# Substitutions in a minibinder against a SAM-dependent methyltransferase

The target was a SAM-dependent methyltransferase from Sphingomonadaceae, possibly one domain of a larger protein. Its site comprised part of a helix, nearby loops and a stretch near the C-terminus.

Target sequence: MVDMFPQGEPQLAPGQRVGVGRMMAGGVNKPRQGNDFYPTPPACTRALIAAERRAMVEALGADLYSPIWEPCGRGGAIMAELRRAGFDVIGTDIVADSAHGVTQQDLLTAKQAHSQVVVTNPPFALAEQMIRHLWLDLRVDYMALMLKATYWHAEVRTGLFHQTRPARIYALNWRPDFLGGGAPTMDVIWCIWQRGWADACAYHVLGPASGPNLFSENEVS

Starting minibinder, 86 residues: SDSDDNLTEAERQEQRRRILKKARQLRGEMKIEGEKDAEAKAALEEIIAGLEGEPTPAEQKRLRKMLHQLVLEVIDNWDEKARRQQ

Predicted complex (target, then binder):
């Protein structure tokens, strides 16, 4: 059925289906010793940075010493790539990960944002709640979330789209290998929200990044 | 934003240290391939010298804003070069 990121519960029924209750890029519905997640492949974050670095720098404003916030930062994969690109990063996650400098915090109960600039790959089951909390409750100025490519292809998410109004969507033109097995089956997007964006949501195709990085080695994919 | 107006002196010196680190990293990564790059690097050297020279709070705020604008300029120059190579 669904292989790496099962939509329903593939351990649940024969002839399975689209995943529900499964994490997208940060985890899968497979049991592991105390760790049920899969790090975001570096090429995904590098491609985002190549496309969105200017917007991220603008959103940070003159407070360039302010960190980007990764609120689903367990494993440190997105944080590491942002740091290689020259950004400071503060990481939180519902599960602490001191080895990667990630402190414990449930995003959905957070009363204040650690930064006005967010980059993360949320668990799919919680993506809508996290989008609403970040954009509508905490009112961050910029956020980039990795989502399944079909995320907006659902009637139940129409209200979320209209209420939050993403600025840009990047379709990744490759399937990232979240499990390291060489046979990825899931298409993903980066979805960008930017406070003050007046135009319709722009749709782009994004390939593996090639080009200079501001503060790090020019190494992608 | 005027969040800098509420910094303690210790916080301001930590901000200065972080900004200076970022400016020095940019200086080390810049390649001089033309007049725009040379001008940007010269501006960066002036910003670094200002930050190293124990700026007043007002001077530090100005230098931080100058660095922000310079970083945007450098990104624009790099994006232009990348487009030409495609």

The binder faced this site with helices 1 and 3. All structures and binding outcomes here were computed, not measured. Each mutant was made from, and compared with, the best design so far, called the reference.

## K22M/R64K

In helix 1, the binder's Lys22 touched target Leu64, hydrogen-bonded to the Gly86 backbone and formed a salt bridge with Asp88. In helix 3, Arg64 lay against target Ala62 and bonded to its backbone.

The mutant's predicted affinity increased, and it became the reference. Met22 packed against target Leu64 and Phe215, while Lys64 gained a salt bridge to target Asp63. This comparison alone could not apportion the credit.

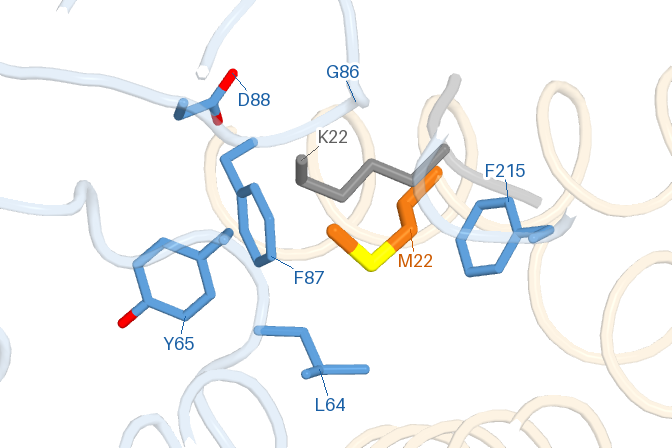
K22M beside target Leu64, Asp88 and Phe215, with the old side chain gray, the new one orange and target residues blue. Dashes in these pictures mark polar contacts in a single prediction; the text follows the consensus of the predictions, so the two can differ.

## M22G

The binder's Met22, resting on target Leu64 and Phe215, became glycine. In the prediction, this made it bind far worse, with no reliable placement on the target. Losing the side chain probably left a gap and loosened the helix.

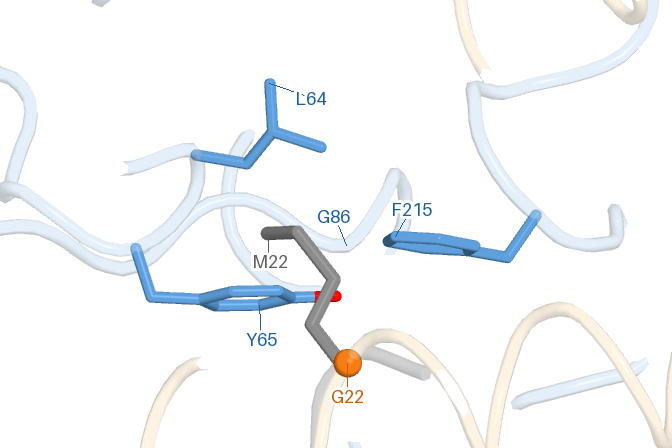
M22G with target Leu64, Tyr65, Gly86 and Phe215.

## R18L

Leucine replaced binder Arg18, which lay against target Tyr65, bonded to its backbone and paired with Asp88. The result was predicted to be a much poorer binder, of uncertain orientation. Leucine's inability to make either polar interaction may explain the loss.

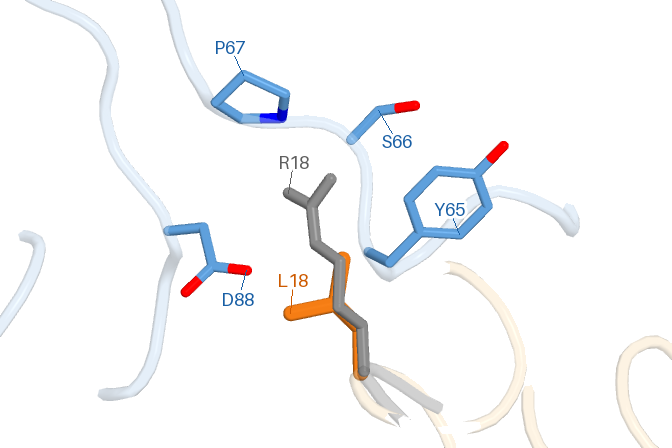
R18L laid onto the reference's pose, near target Tyr65 and Asp88.

## Q15F/L72M

The binder's Gln15, hydrogen-bonded to target Tyr65, became phenylalanine, and its Leu72, against target Arg54, Val57 and Glu58, became methionine. Computed affinity fell sharply, and no dependable complex emerged. The lost polar group, the altered packing or both could have been responsible.

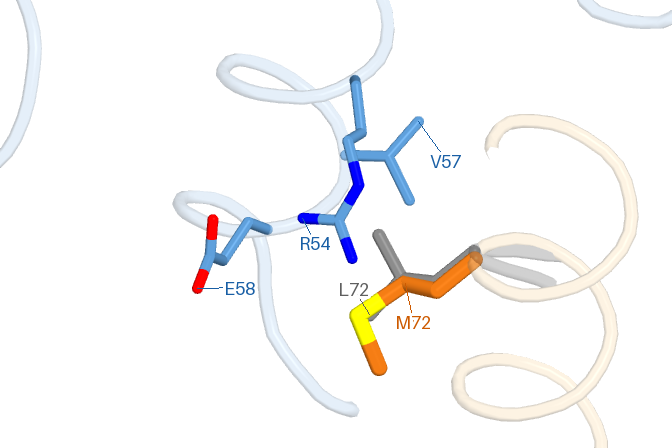
L72M overlaid on the reference's pose, with target Arg54, Val57 and Glu58.

## K65R/D76M

Arginine replaced binder Lys65, which grazed target Ala62, and methionine replaced binder Asp76, which formed a salt bridge with target Arg54. Together they made modelled binding far worse and left the docking unresolved. Removing the acid was a plausible cause, though neither substitution was tested alone.

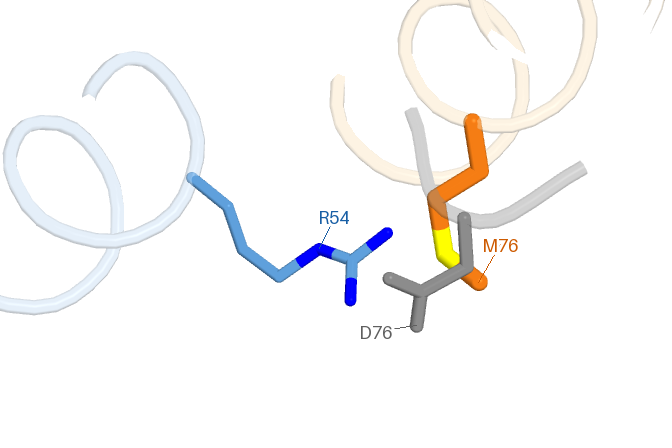
D76M beside target Arg54.

## H68D/V74Y

The binder's His68, hydrogen-bonded to the target backbone at Val57 and Gly61, became aspartate. Its Val74, just brushing target Phe215, became tyrosine. This was probably a far weaker binder, according to a prediction that gave no trustworthy geometry. Aspartate cannot donate hydrogen bonds to backbone carbonyls, but the bulky tyrosine may also have interfered.

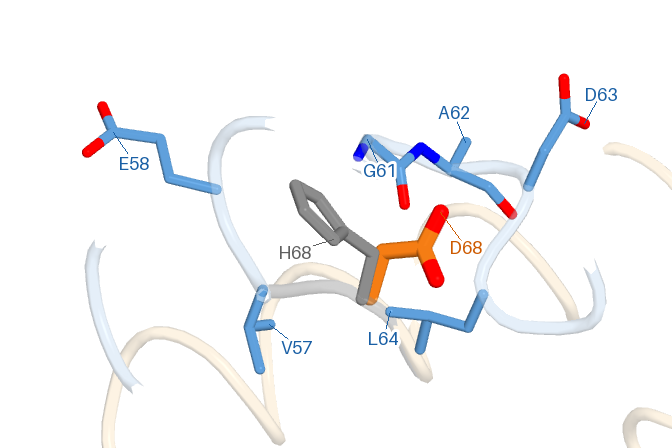
H68D superimposed on the reference's pose, near target Val57, Gly61 and Ala62.

## D79W

The binder's Asp79, a salt-bridge partner of target Arg53, became tryptophan. Predicted affinity dropped steeply, and the binder's position was uncertain. A large neutral ring apparently could not stand in for the charge pair.

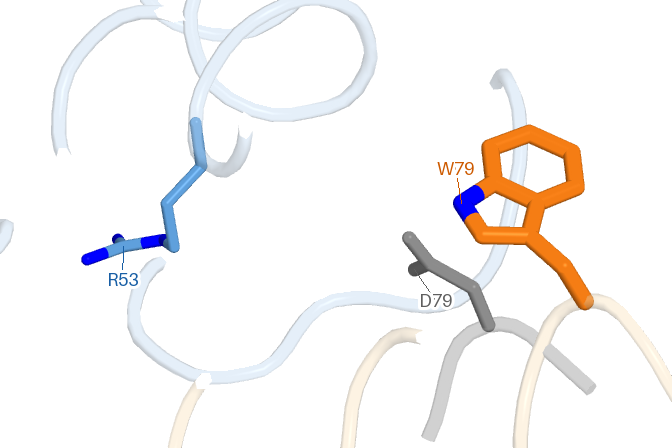
D79W beside target Arg53.

## D76E

The binder's Asp76, paired with target Arg54, was lengthened to glutamate. The substitution was predicted to make it bind worse. Glu76 scarcely contacted the arginine and the salt bridge disappeared, suggesting that the acid's length mattered along with its charge.

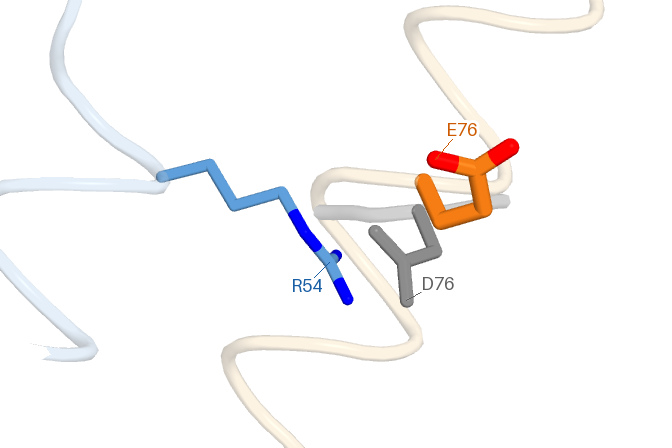
D76E beside target Arg54.

## L72N

Asparagine replaced binder Leu72, which sat against target Arg54, Val57 and Glu58. The prediction pointed to a far poorer binder with no settled fit. Valine and the carbon stems of the charged residues offered a greasy surface that probably suited a polar amide badly.

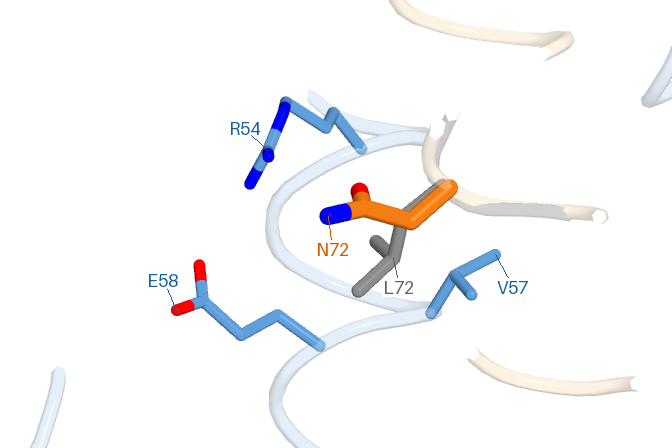
L72N laid onto the reference's pose, with target Arg54, Val57 and Glu58.

## M22K

The binder's Met22, against target Leu64 and Phe215, returned to lysine. Predicted affinity rose greatly, and this mutant became the reference.

Lys22 regained its bonds to target Gly86 and Asp88 while still touching Phe215. Binder Trp78 also shifted from target Ser216 and Glu217 to Pro212 and Asn213. Lysine likely suited the site by combining a carbon stem for packing with a charged tip. Only R64K now differed from the start, pointing to it as the source of the earlier gain.

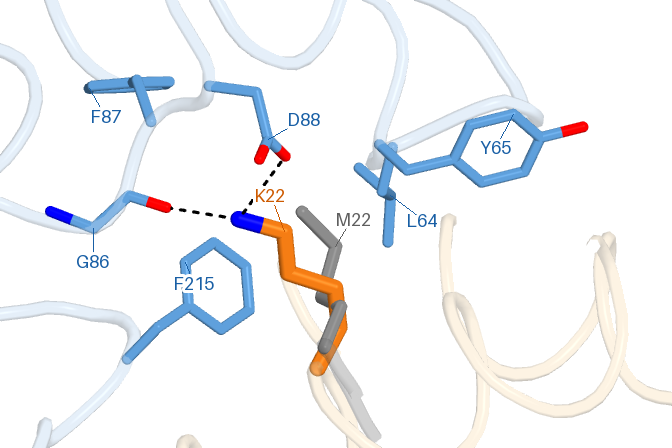
M22K with target Gly86, Asp88 and Phe215.

## K64N

The binder's Lys64, which touched target Ala62 and paired with Asp63, became asparagine. This made it bind far worse in the model. Asn64 only skimmed the alanine, and binder Gln15 lost its hydrogen bond to target Tyr65. The short, neutral side chain presumably lacked the reach and charge to hold this loop.

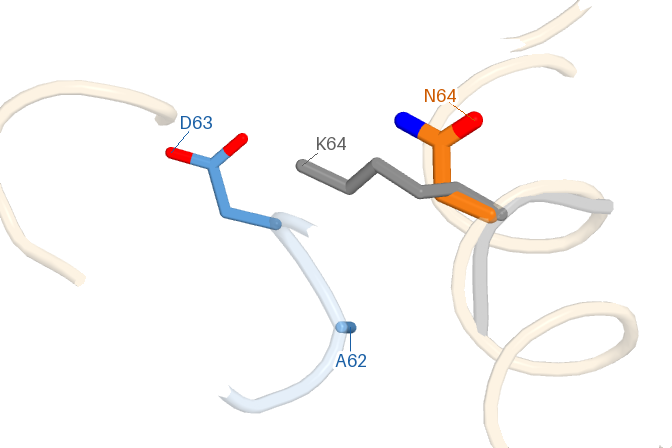
K64N with target Ala62 and Asp63.

## H68V

Valine replaced binder His68, which bonded to the target backbone and nestled against Gly61, Ala62 and Leu64. The mutant was expected to be a much weaker binder and could not be placed reliably. Like aspartate, valine lacks histidine's ring and hydrogen-bond donor, either of which may have been needed.

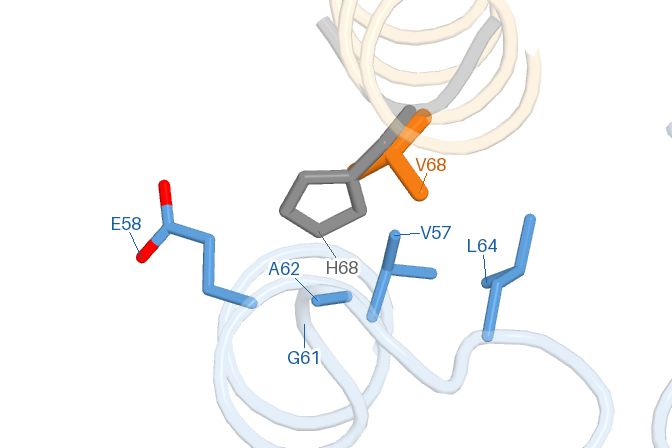
H68V with target Val57, Gly61, Ala62 and Leu64.

## I19W/W78M

The binder's Ile19, against target Tyr65, became tryptophan. Its Trp78, spanning target Arg53, Pro212, Asn213 and Leu214, became methionine. Modelled affinity decreased greatly.

Trp19 made only glancing contacts, Met78 kept only target Leu214, and binder Lys64 lost its salt bridge. Too much bulk at one position, too little at the other, or both may have unsettled the interface.

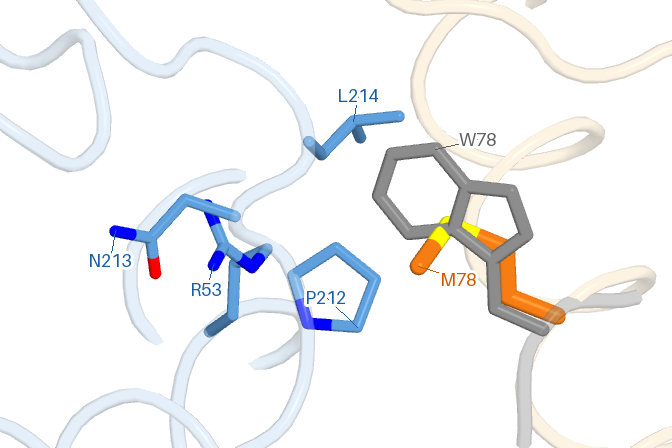
W78M with target Arg53, Pro212, Asn213 and Leu214.

## L26M

Methionine replaced binder Leu26, which leaned on target Phe215. The substitution made predicted binding far worse. Met26 still touched the ring, but binder Arg18 lost its hydrogen bond to target Tyr65, and binder Glu33 approached the like-charged target Glu217. The cost may have come from these wider shifts.

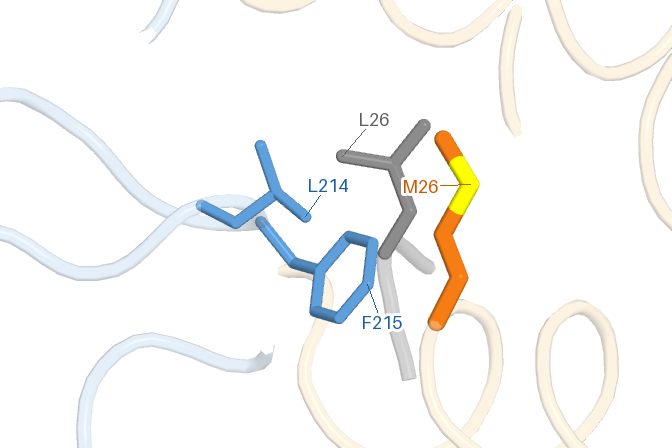
L26M with target Leu214 and Phe215.

## L26I

The same Leu26, on target Phe215, next became isoleucine. The prediction suggested a roughly neutral change, and the reference kept leucine. Ile26 held the ring contact amid gains and losses elsewhere, so a branched hydrophobic side chain seemed to fit better than flexible methionine.

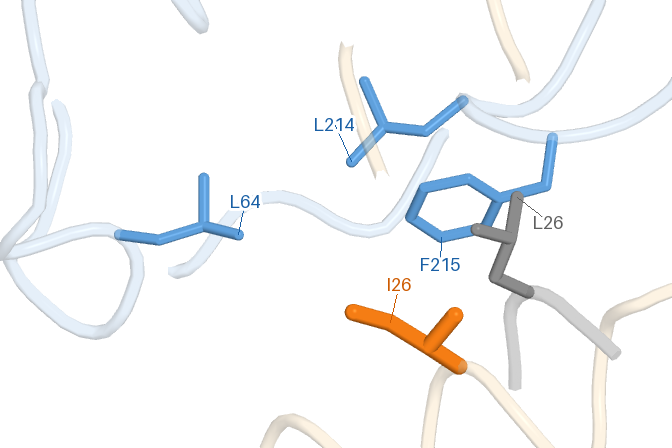
L26I with target Leu64, Leu214 and Phe215.

## K65F

The binder's Lys65, in faint contact with target Ala62, became phenylalanine. Computed affinity fell a long way. Phe65 was just as peripheral, although binder Asp79 lost its salt bridge to target Arg53. The local contacts did not explain the drop.

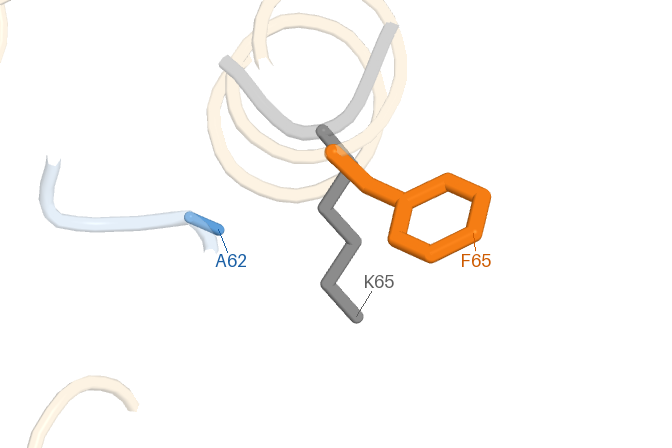
K65F beside target Ala62.

## E29S

Serine replaced binder Glu29, which touched target Phe215 and Ser216 and hydrogen-bonded to the latter. This was predicted to make the design bind better, and the substitution was kept.

Ser29 hydrogen-bonded to the target backbone at Asn213, Leu214 and Ser216, while binder Lys22 added contact with target Leu64. The small hydroxyl side chain probably let the C-terminal stretch settle closer to helix 1.

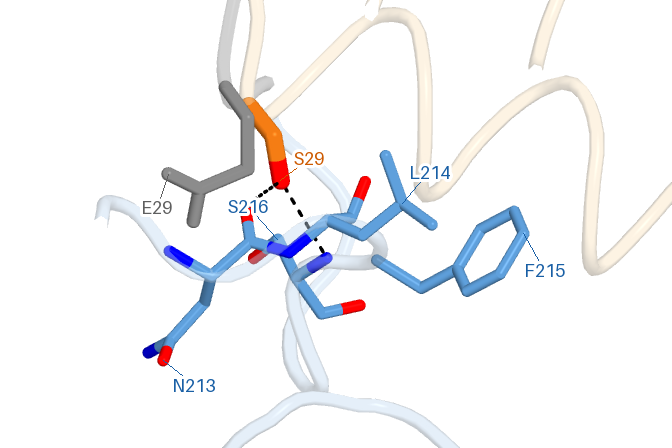
E29S with target Asn213, Leu214, Phe215 and Ser216.

## R64K/E29S and what the target wanted

The best design overall carried R64K/E29S. It had a confidently modelled interface and was predicted to bind far better than the start.

Final sequence: SDSDDNLTEAERQEQRRRILKKARQLRGSMKIEGEKDAEAKAALEEIIAGLEGEPTPAEQKRLKKMLHQLVLEVIDNWDEKARRQQ

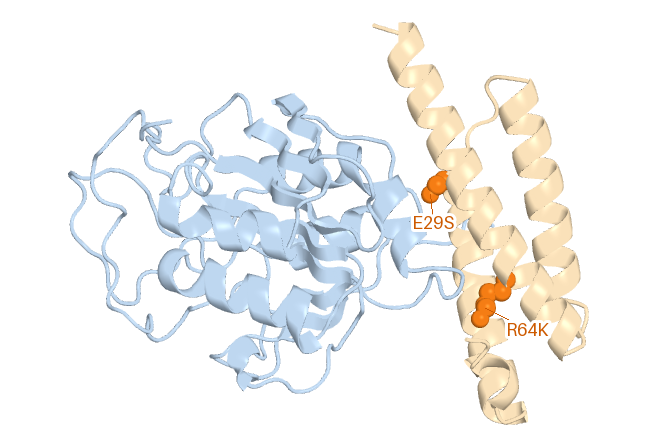
The final complex, with the target pale blue, the binder pale orange and the R64K/E29S side chains as orange spheres.

On binder helix 1, the predictions favored Arg18 against target Tyr65, Lys22 reaching target Gly86 and Asp88, leucine or isoleucine at position 26 against target Phe215, and a small Ser29 bonding to the nearby target backbone.

On helix 3, they favored positive Lys64 opposite target Asp63, hydrogen-bonding His68 against the target backbone, and hydrophobic Leu72 over target Val57. The binder's short acids Asp76 and Asp79 matched target Arg54 and Arg53. Its Gln15, Ile19 and Trp78 also lined the interface, but were changed only in double mutants.

The predictions argued against removing charged partners, lengthening Asp76, shrinking His68, making Leu72 polar, or placing methionine at binder positions 22 or 26. Even peripheral Lys65 was better left charged than made aromatic.